# Shaping a minibinder to a mixed nonpolar and charged surface

The target, a putative Rrf2 family transcriptional regulator from Chitinophagaceae, poses a problem of mixed chemistry. Prolines, a methionine and a phenylalanine form a nonpolar patch, with lysines and an aspartate nearby. A binder has to accommodate both greasy groups that tend to be buried and charged groups that need water or a partner.

Target sequence: MFSKTAEYGIKAMLYVARKSKGDARAGVKEIAAAIDAPMPFTAKILQELSRMDLIRSLKGPNGGFYLEGRDFRISIGRIVQALDGDKLFTGCALGLSECSASRPCPLHHEFVKIRQDISDTLNRSRIGDCSAALEQELTFLKH

Starting binder, 86 residues: SEFEDYLEEYRESDDQEQEDFEFVAEWMRDVVEAAGGDYEEARRRLHEKYGEEMDPAADIFFRARAAGYSLEEAGIIQFYFVVKNM

A model of the two together, with the target as the first chain:
Amino acid sequence: MFSKTAEYGIKAMLYVARKSKGDARAGVKEIAAAIDAPMPFTAKILQELSRMDLIRSLKGPNGGFYLEGRDFRISIGRIVQALDGDKLFTGCALGLSECSASRPCPLHHEFVKIRQDISDTLNRSRIGDCSAALEQELTFLKH
Amino acid sequence: SEFEDYLEEYRESDDQEQEDFEFVAEWMRDVVEAAGGDYEEARRRLHEKYGEEMDPAADIFFRARAAGYSLEEAGIIQFYFVVKNM
Repeated sequence: MFSKTAEYGIKAMLYVARKSKGDARAGVKEIAAAIDAPMPFTAKILQELSRMDLIRSLKGPNGGFYLEGRDFRISIGRIVQALDGDKLFTGCALGLSECSASRPCPLHHEFVKIRQDISDTLNRSRIGDCSAALEQELTFLKH
Repeated sequence: SEFEDYLEEYRESDDQEQEDFEFVAEWMRDVVEAAGGDYEEARRRLHEKYGEEMDPAADIFFRARAAGYSLEEAGIIQFYFVVKNM
């Protein structure tokens, strides 16, 4: 469903949100280990999230990445949009380049509803709420 | 060359970006050491764990090392390759 970039980005944001609730920050090395992702991909993704103002960073020995205040209300949908654009929400189910409302593929109308439900779910899912579920061990992040 | 272009971007980057590549080079060193110094075994392990998306990044690192670039330089090259192409 998600690209690897979006998958790693969601996992990174969840980990950082959890650490931030414990008043801790996380560096690139710690995040890569926690989400079991390649270091170069993790570094790139954190750079992109920071550029899009979805994650904060602080330099120095006690620094790292963190969330604060209203950052915990950032939706999973915003993270996906930042890393993959709207590809998940507007693409053709069959991969046809010219699929649209005016020139629909055979599955177009059925998948408009499915994509809307996906979008609504992702936009309702706040990073802070999802990280709380991890803290209660109701969900998992690693394979 | 492509490698020299990435190294020039590094020289023009700020201190924060330069810190990020250090972790990439260190990570790749650890990957190779875990594979017994064998680049093909390291490539195989990276593919097995992370899938084909990792293959181009592993490939450019090993090509840079084979071309005589240092561990740090190969890490820089890999990082900027990933930023630009992946």

Every structure and binding outcome here comes from computation, not from experiment. Each variant carries one swap and is compared with the parent, the best design up to that point. Target residues are always identified as such; all others belong to the binder.

## Helix 2 and the loop before it

Q: What does E26K do in helix 2?

A: It is computed to be strongly unfavorable. Glu26 forms a salt bridge with target Lys29, whereas the variant has no reliably predicted binding arrangement. The likely cause is that an attraction becomes a repulsion between two positive charges.

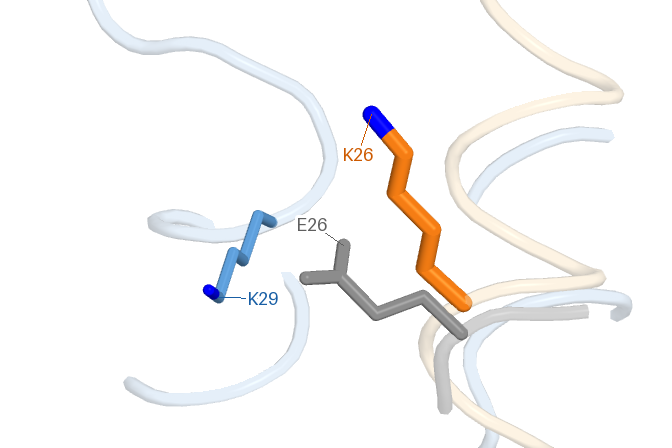
E26K beside target Lys29, with the old side chain gray, the new one orange and target residues blue, as in all close-ups. Each close-up shows one of several predicted models, with close polar atoms joined by dashes; a bond that most other predictions lack is treated as absent in the text.

Q: How does the loop swap Q16Y fare?

A: It is expected to reduce affinity greatly. Gln16 rests against target Lys59, but tyrosine finds no lasting partner and the binder shifts. Trp27 leaves target Met39 and Pro40 for target Ala37, and Glu53 loses target Lys4. New contacts from Asp20 to target Met39 and from Tyr50 to target Tyr8 apparently fail to compensate.

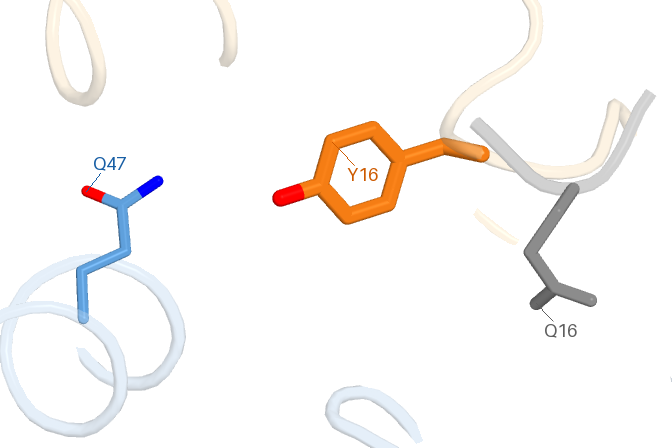
Q16Y near target Gln47, with the old binder laid onto the new pose.

Q: What about Q16F, a ring without the hydroxyl?

A: This swap is also computed to be strongly unfavorable. Phe16 makes no consistent contact, and the binder again shifts, separating Trp27 from target Met39 and Pro40, and Glu53 from target Lys4. Asp20 and Tyr50 gain contacts, including a Tyr50 hydrogen bond to the backbone of target Asp36. The similar behavior of the two rings points to aromatic bulk as the problem.

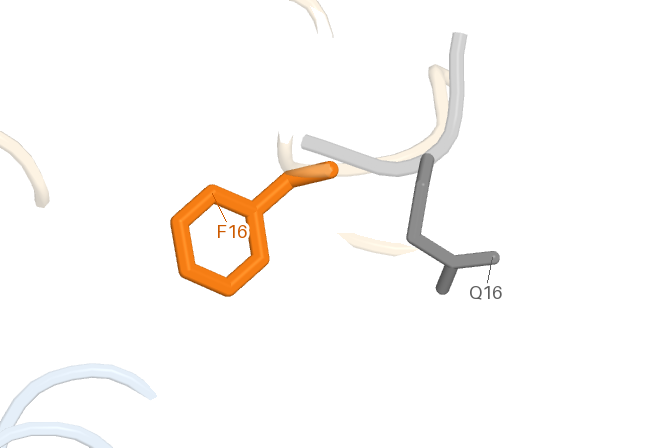
Q16F with the old binder laid onto the new pose and no target residue close enough to draw.

## Around the target's proline patch

Q: What follows from V82D in helix 5?

A: The swap is expected to reduce affinity sharply. Val82 nestles against target Pro40, Phe41 and Lys44, and with aspartate the binder cannot be placed with confidence. Even with a lysine nearby, stripping water from a carboxylate beside two nonpolar rings is probably too costly.

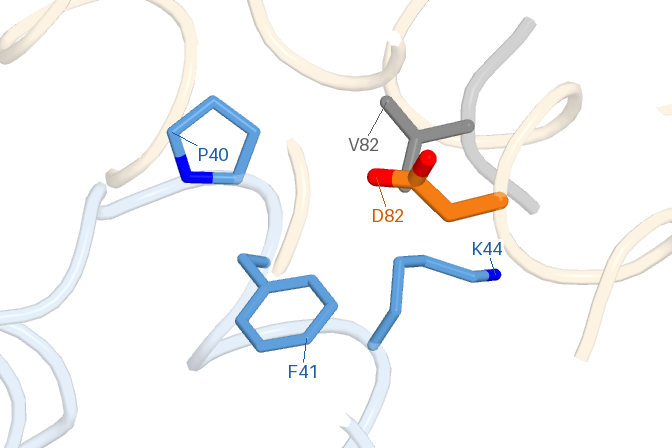
V82D with target Pro40, Phe41 and Lys44.

Q: Does M86L, at the binder's C-terminus, change anything?

A: It is computed to be about neutral, and the parent keeps Met86. Both side chains lie against target Phe41, and the backbone hydrogen bond to target Lys44 persists. Either nonpolar residue seems able to do this job.

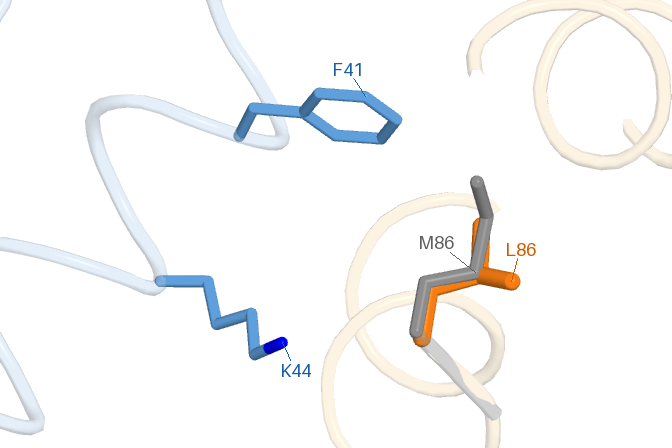
M86L with target Phe41 and Lys44.

Q: What is the effect of W27L in helix 2?

A: The result is computed to be highly unfavorable. Trp27 spans target Pro38, Met39 and Pro40, while the leucine variant yields no dependable model of the complex. Leucine is nonpolar too, but presumably cannot replace the broad, flat face that tryptophan offers to prolines.

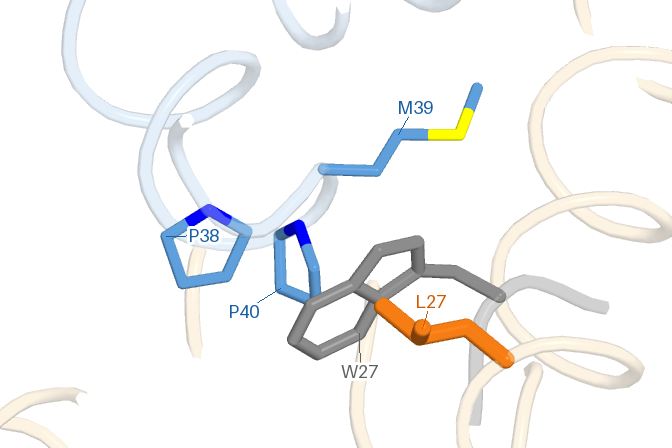
W27L with target Pro38, Met39 and Pro40.

Q: And W27E, which puts a charge there?

A: Glutamate is expected to reduce affinity severely, and the binder's placement is again uncertain. It removes the ring that covers target Pro38, Met39 and Pro40, and none of these can pair with its charge, which probably adds to the cost.

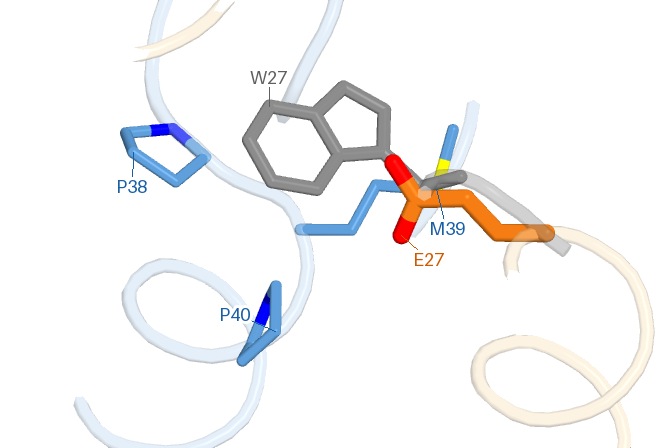
W27E with target Pro38, Met39 and Pro40.

Q: How does helix 5 take the larger nonpolar side chain of V82F?

A: The swap is computed to be strongly unfavorable. Valine's fit against target Pro40, Phe41 and Lys44 gives way to an uncertain docking position. Nonpolar character alone seems insufficient here, and the ring may be too large for the space.

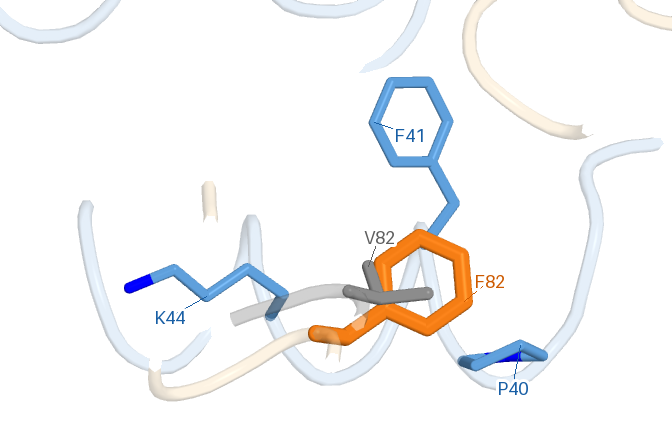
V82F with target Pro40, Phe41 and Lys44.

## The flanks of the patch

Q: What happens with E53M in helix 4?

A: It is expected to enhance affinity, and this variant becomes the parent. Glu53 leans on target Lys4 without forming a salt bridge. Met53 keeps that contact and also reaches target Tyr8 and Phe41. Its flexible, sulfur-containing chain suits aromatic neighbors and plausibly extends the buried nonpolar surface.

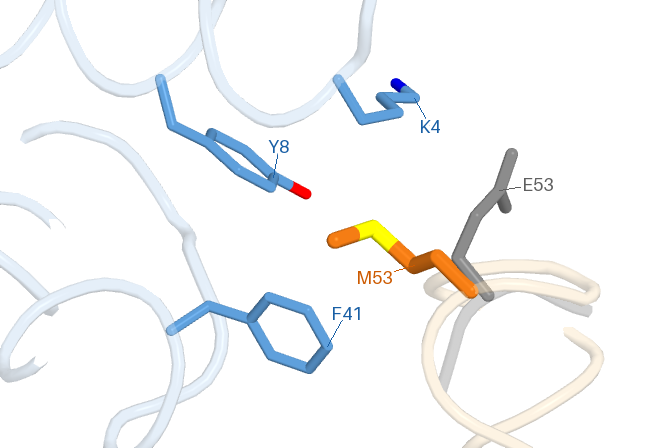
E53M with target Lys4, Tyr8 and Phe41.

Q: What does F23L do in helix 2?

A: This swap is computed to be favorable and joins E53M in the parent. Phe23 touches target Val28, Lys29 and Met39, whereas Leu23 touches only the methionine. Meanwhile, Phe79 gains contacts with target Pro40 and Gln47. The smaller side chain may let helix 5 settle closer, so a local loss of contact can accompany an overall gain.

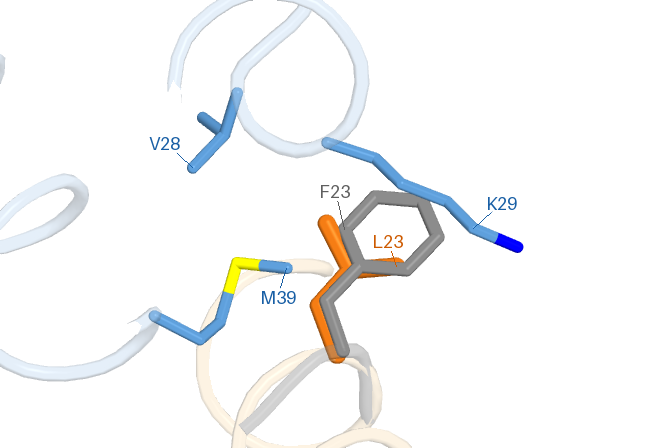
F23L with target Val28, Lys29 and Met39.

## The target's loop and adjoining helix

Q: How does K49R in helix 3 compare?

A: Affinity is expected to stay about the same, so Lys49 remains. Arginine preserves the salt bridge to target Asp36. Tyr50 also gains packing and a hydrogen bond with that aspartate, but these bring no clear net benefit.

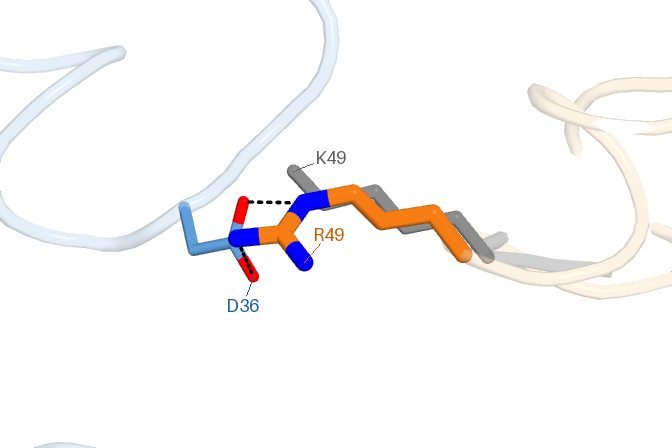
K49R with target Asp36.

Q: What comes of exchanging one aromatic residue for another in W27Y?

A: It is computed to be very unfavorable. Tyr27 still meets target Met39 and Pro40 but misses target Pro38. Met54 and Gln78 pick up target Pro40 as Phe79 loses it, while Leu23 parts from target Met39 and Asp20 from target Ala43. Taken with the leucine and glutamate results, this suggests that the site needs tryptophan's full double ring.

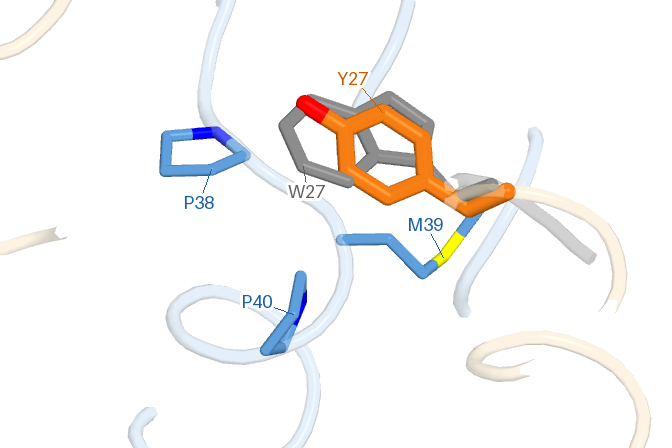
W27Y with target Pro38, Met39 and Pro40.

Q: What is the outcome of Y50I in helix 3?

A: Isoleucine is expected to reduce affinity greatly. Tyr50 lies across target Ala37 and Pro38, and without it no trustworthy arrangement emerges. A shorter, branched side chain probably cannot cover this loop as the ring does.

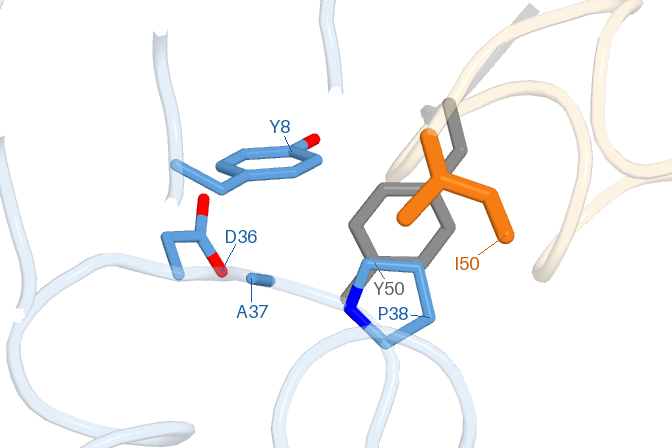
Y50I laid onto the earlier design's pose, with target Tyr8, Asp36, Ala37 and Pro38.

Q: How does V82Y fare in the current parent?

A: It is computed to be strongly unfavorable. Tyr82 touches target Pro40 and Lys44 and makes a backbone hydrogen bond to the lysine, but lacks valine's contact with target Phe41. Despite some new contacts elsewhere, Asp20 loses target Ala43 and Gln47, and Leu23 loses target Met39. All three replacements are consistent with a snug site suited to a small nonpolar residue.

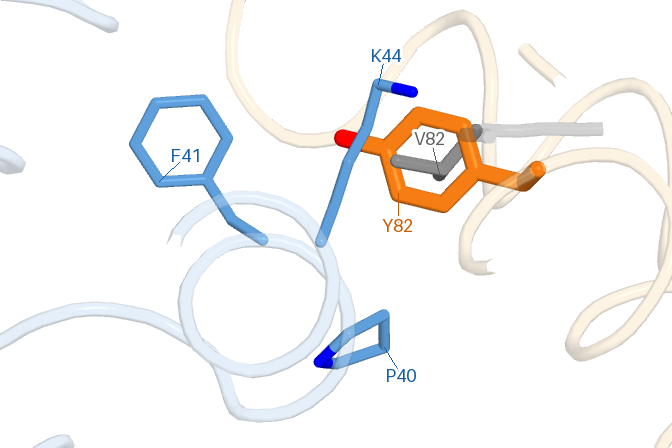
V82Y with target Pro40, Phe41 and Lys44.

## The edges along helices 2 and 3

Q: What does lengthening an acidic side chain with D30E do?

A: The swap is computed to make little difference and is not carried forward. Asp30 in helix 2 has no regular partner, and Glu30 only grazes target Lys29, probably too lightly to matter.

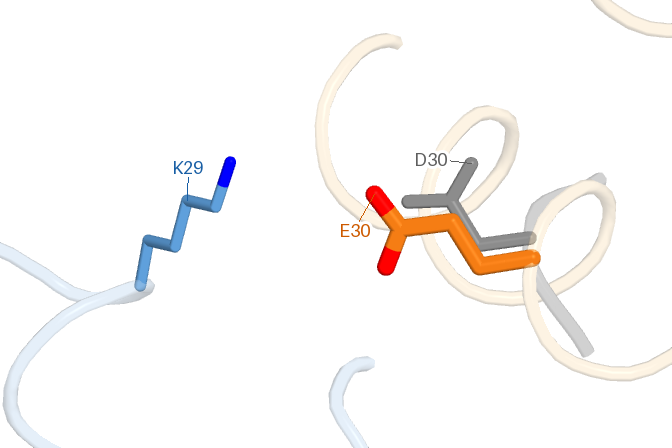
D30E with target Lys29.

Q: What happens when K49L removes a charge from helix 3?

A: It is expected to reduce affinity. The salt bridge to target Asp36 disappears, leucine makes no stable contact in its place, and Phe79 loses target Gln47. Since arginine is tolerated here, positive charge appears to be the useful property.

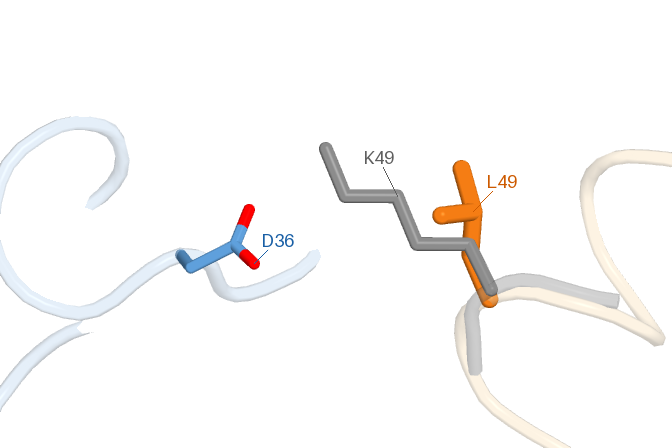
K49L with target Asp36.

Q: Does L23I, an exchange of isomers, matter?

A: Yes, it is computed to be unfavorable. Ile23 still touches target Met39, and Gln16 regains target Lys59, but Asp20 loses target Ala43 and Phe79 loses target Pro40. The local contact does not explain the result. Branching nearer the backbone may alter how helix 2 sits.

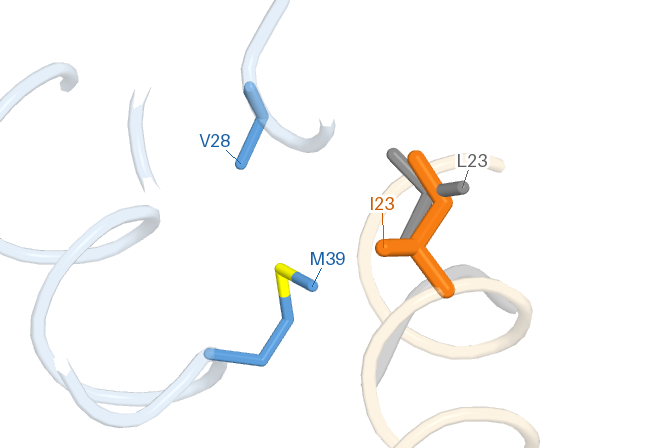
L23I with target Val28 and Met39.

## The whole interface

The best design carries E53M and F23L, and is computed to be far more favorable than the starting binder.

Final sequence: SEFEDYLEEYRESDDQEQEDFELVAEWMRDVVEAAGGDYEEARRRLHEKYGEMMDPAADIFFRARAAGYSLEEAGIIQFYFVVKNM

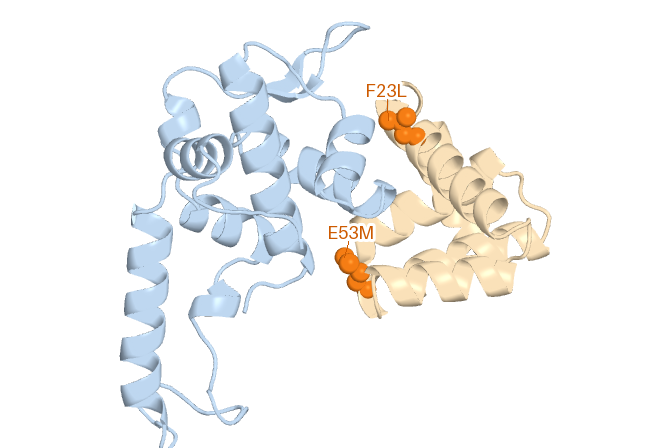
The final complex, with the target pale blue, the binder pale orange and the side chains changed by F23L and E53M as orange spheres.

The predictions favor a closely fitted nonpolar cover over the target's stretch from Pro38 to Phe41. It calls for a broad tryptophan at binder position 27, a tyrosine ring at 50 and a compact valine at 82. On the flanks, methionine is preferred at 53, where it reaches target Tyr8 and Phe41, and leucine is preferred to phenylalanine or isoleucine at 23. Position 86 accepts methionine or leucine. Val24, Met54, Phe79 and Val83 also line the modelled interface, though no swap tests them.

Around this core, the predictions favor complementary charges: glutamate at 26, which pairs with target Lys29 in the starting model, and lysine or arginine at 49 for target Asp36. They argue against reversing the charge at 26 or removing it at 49, placing acids at 27 or 82, shrinking the aromatic side chains at 27 or 50, and introducing aromatic rings at 16 or 82.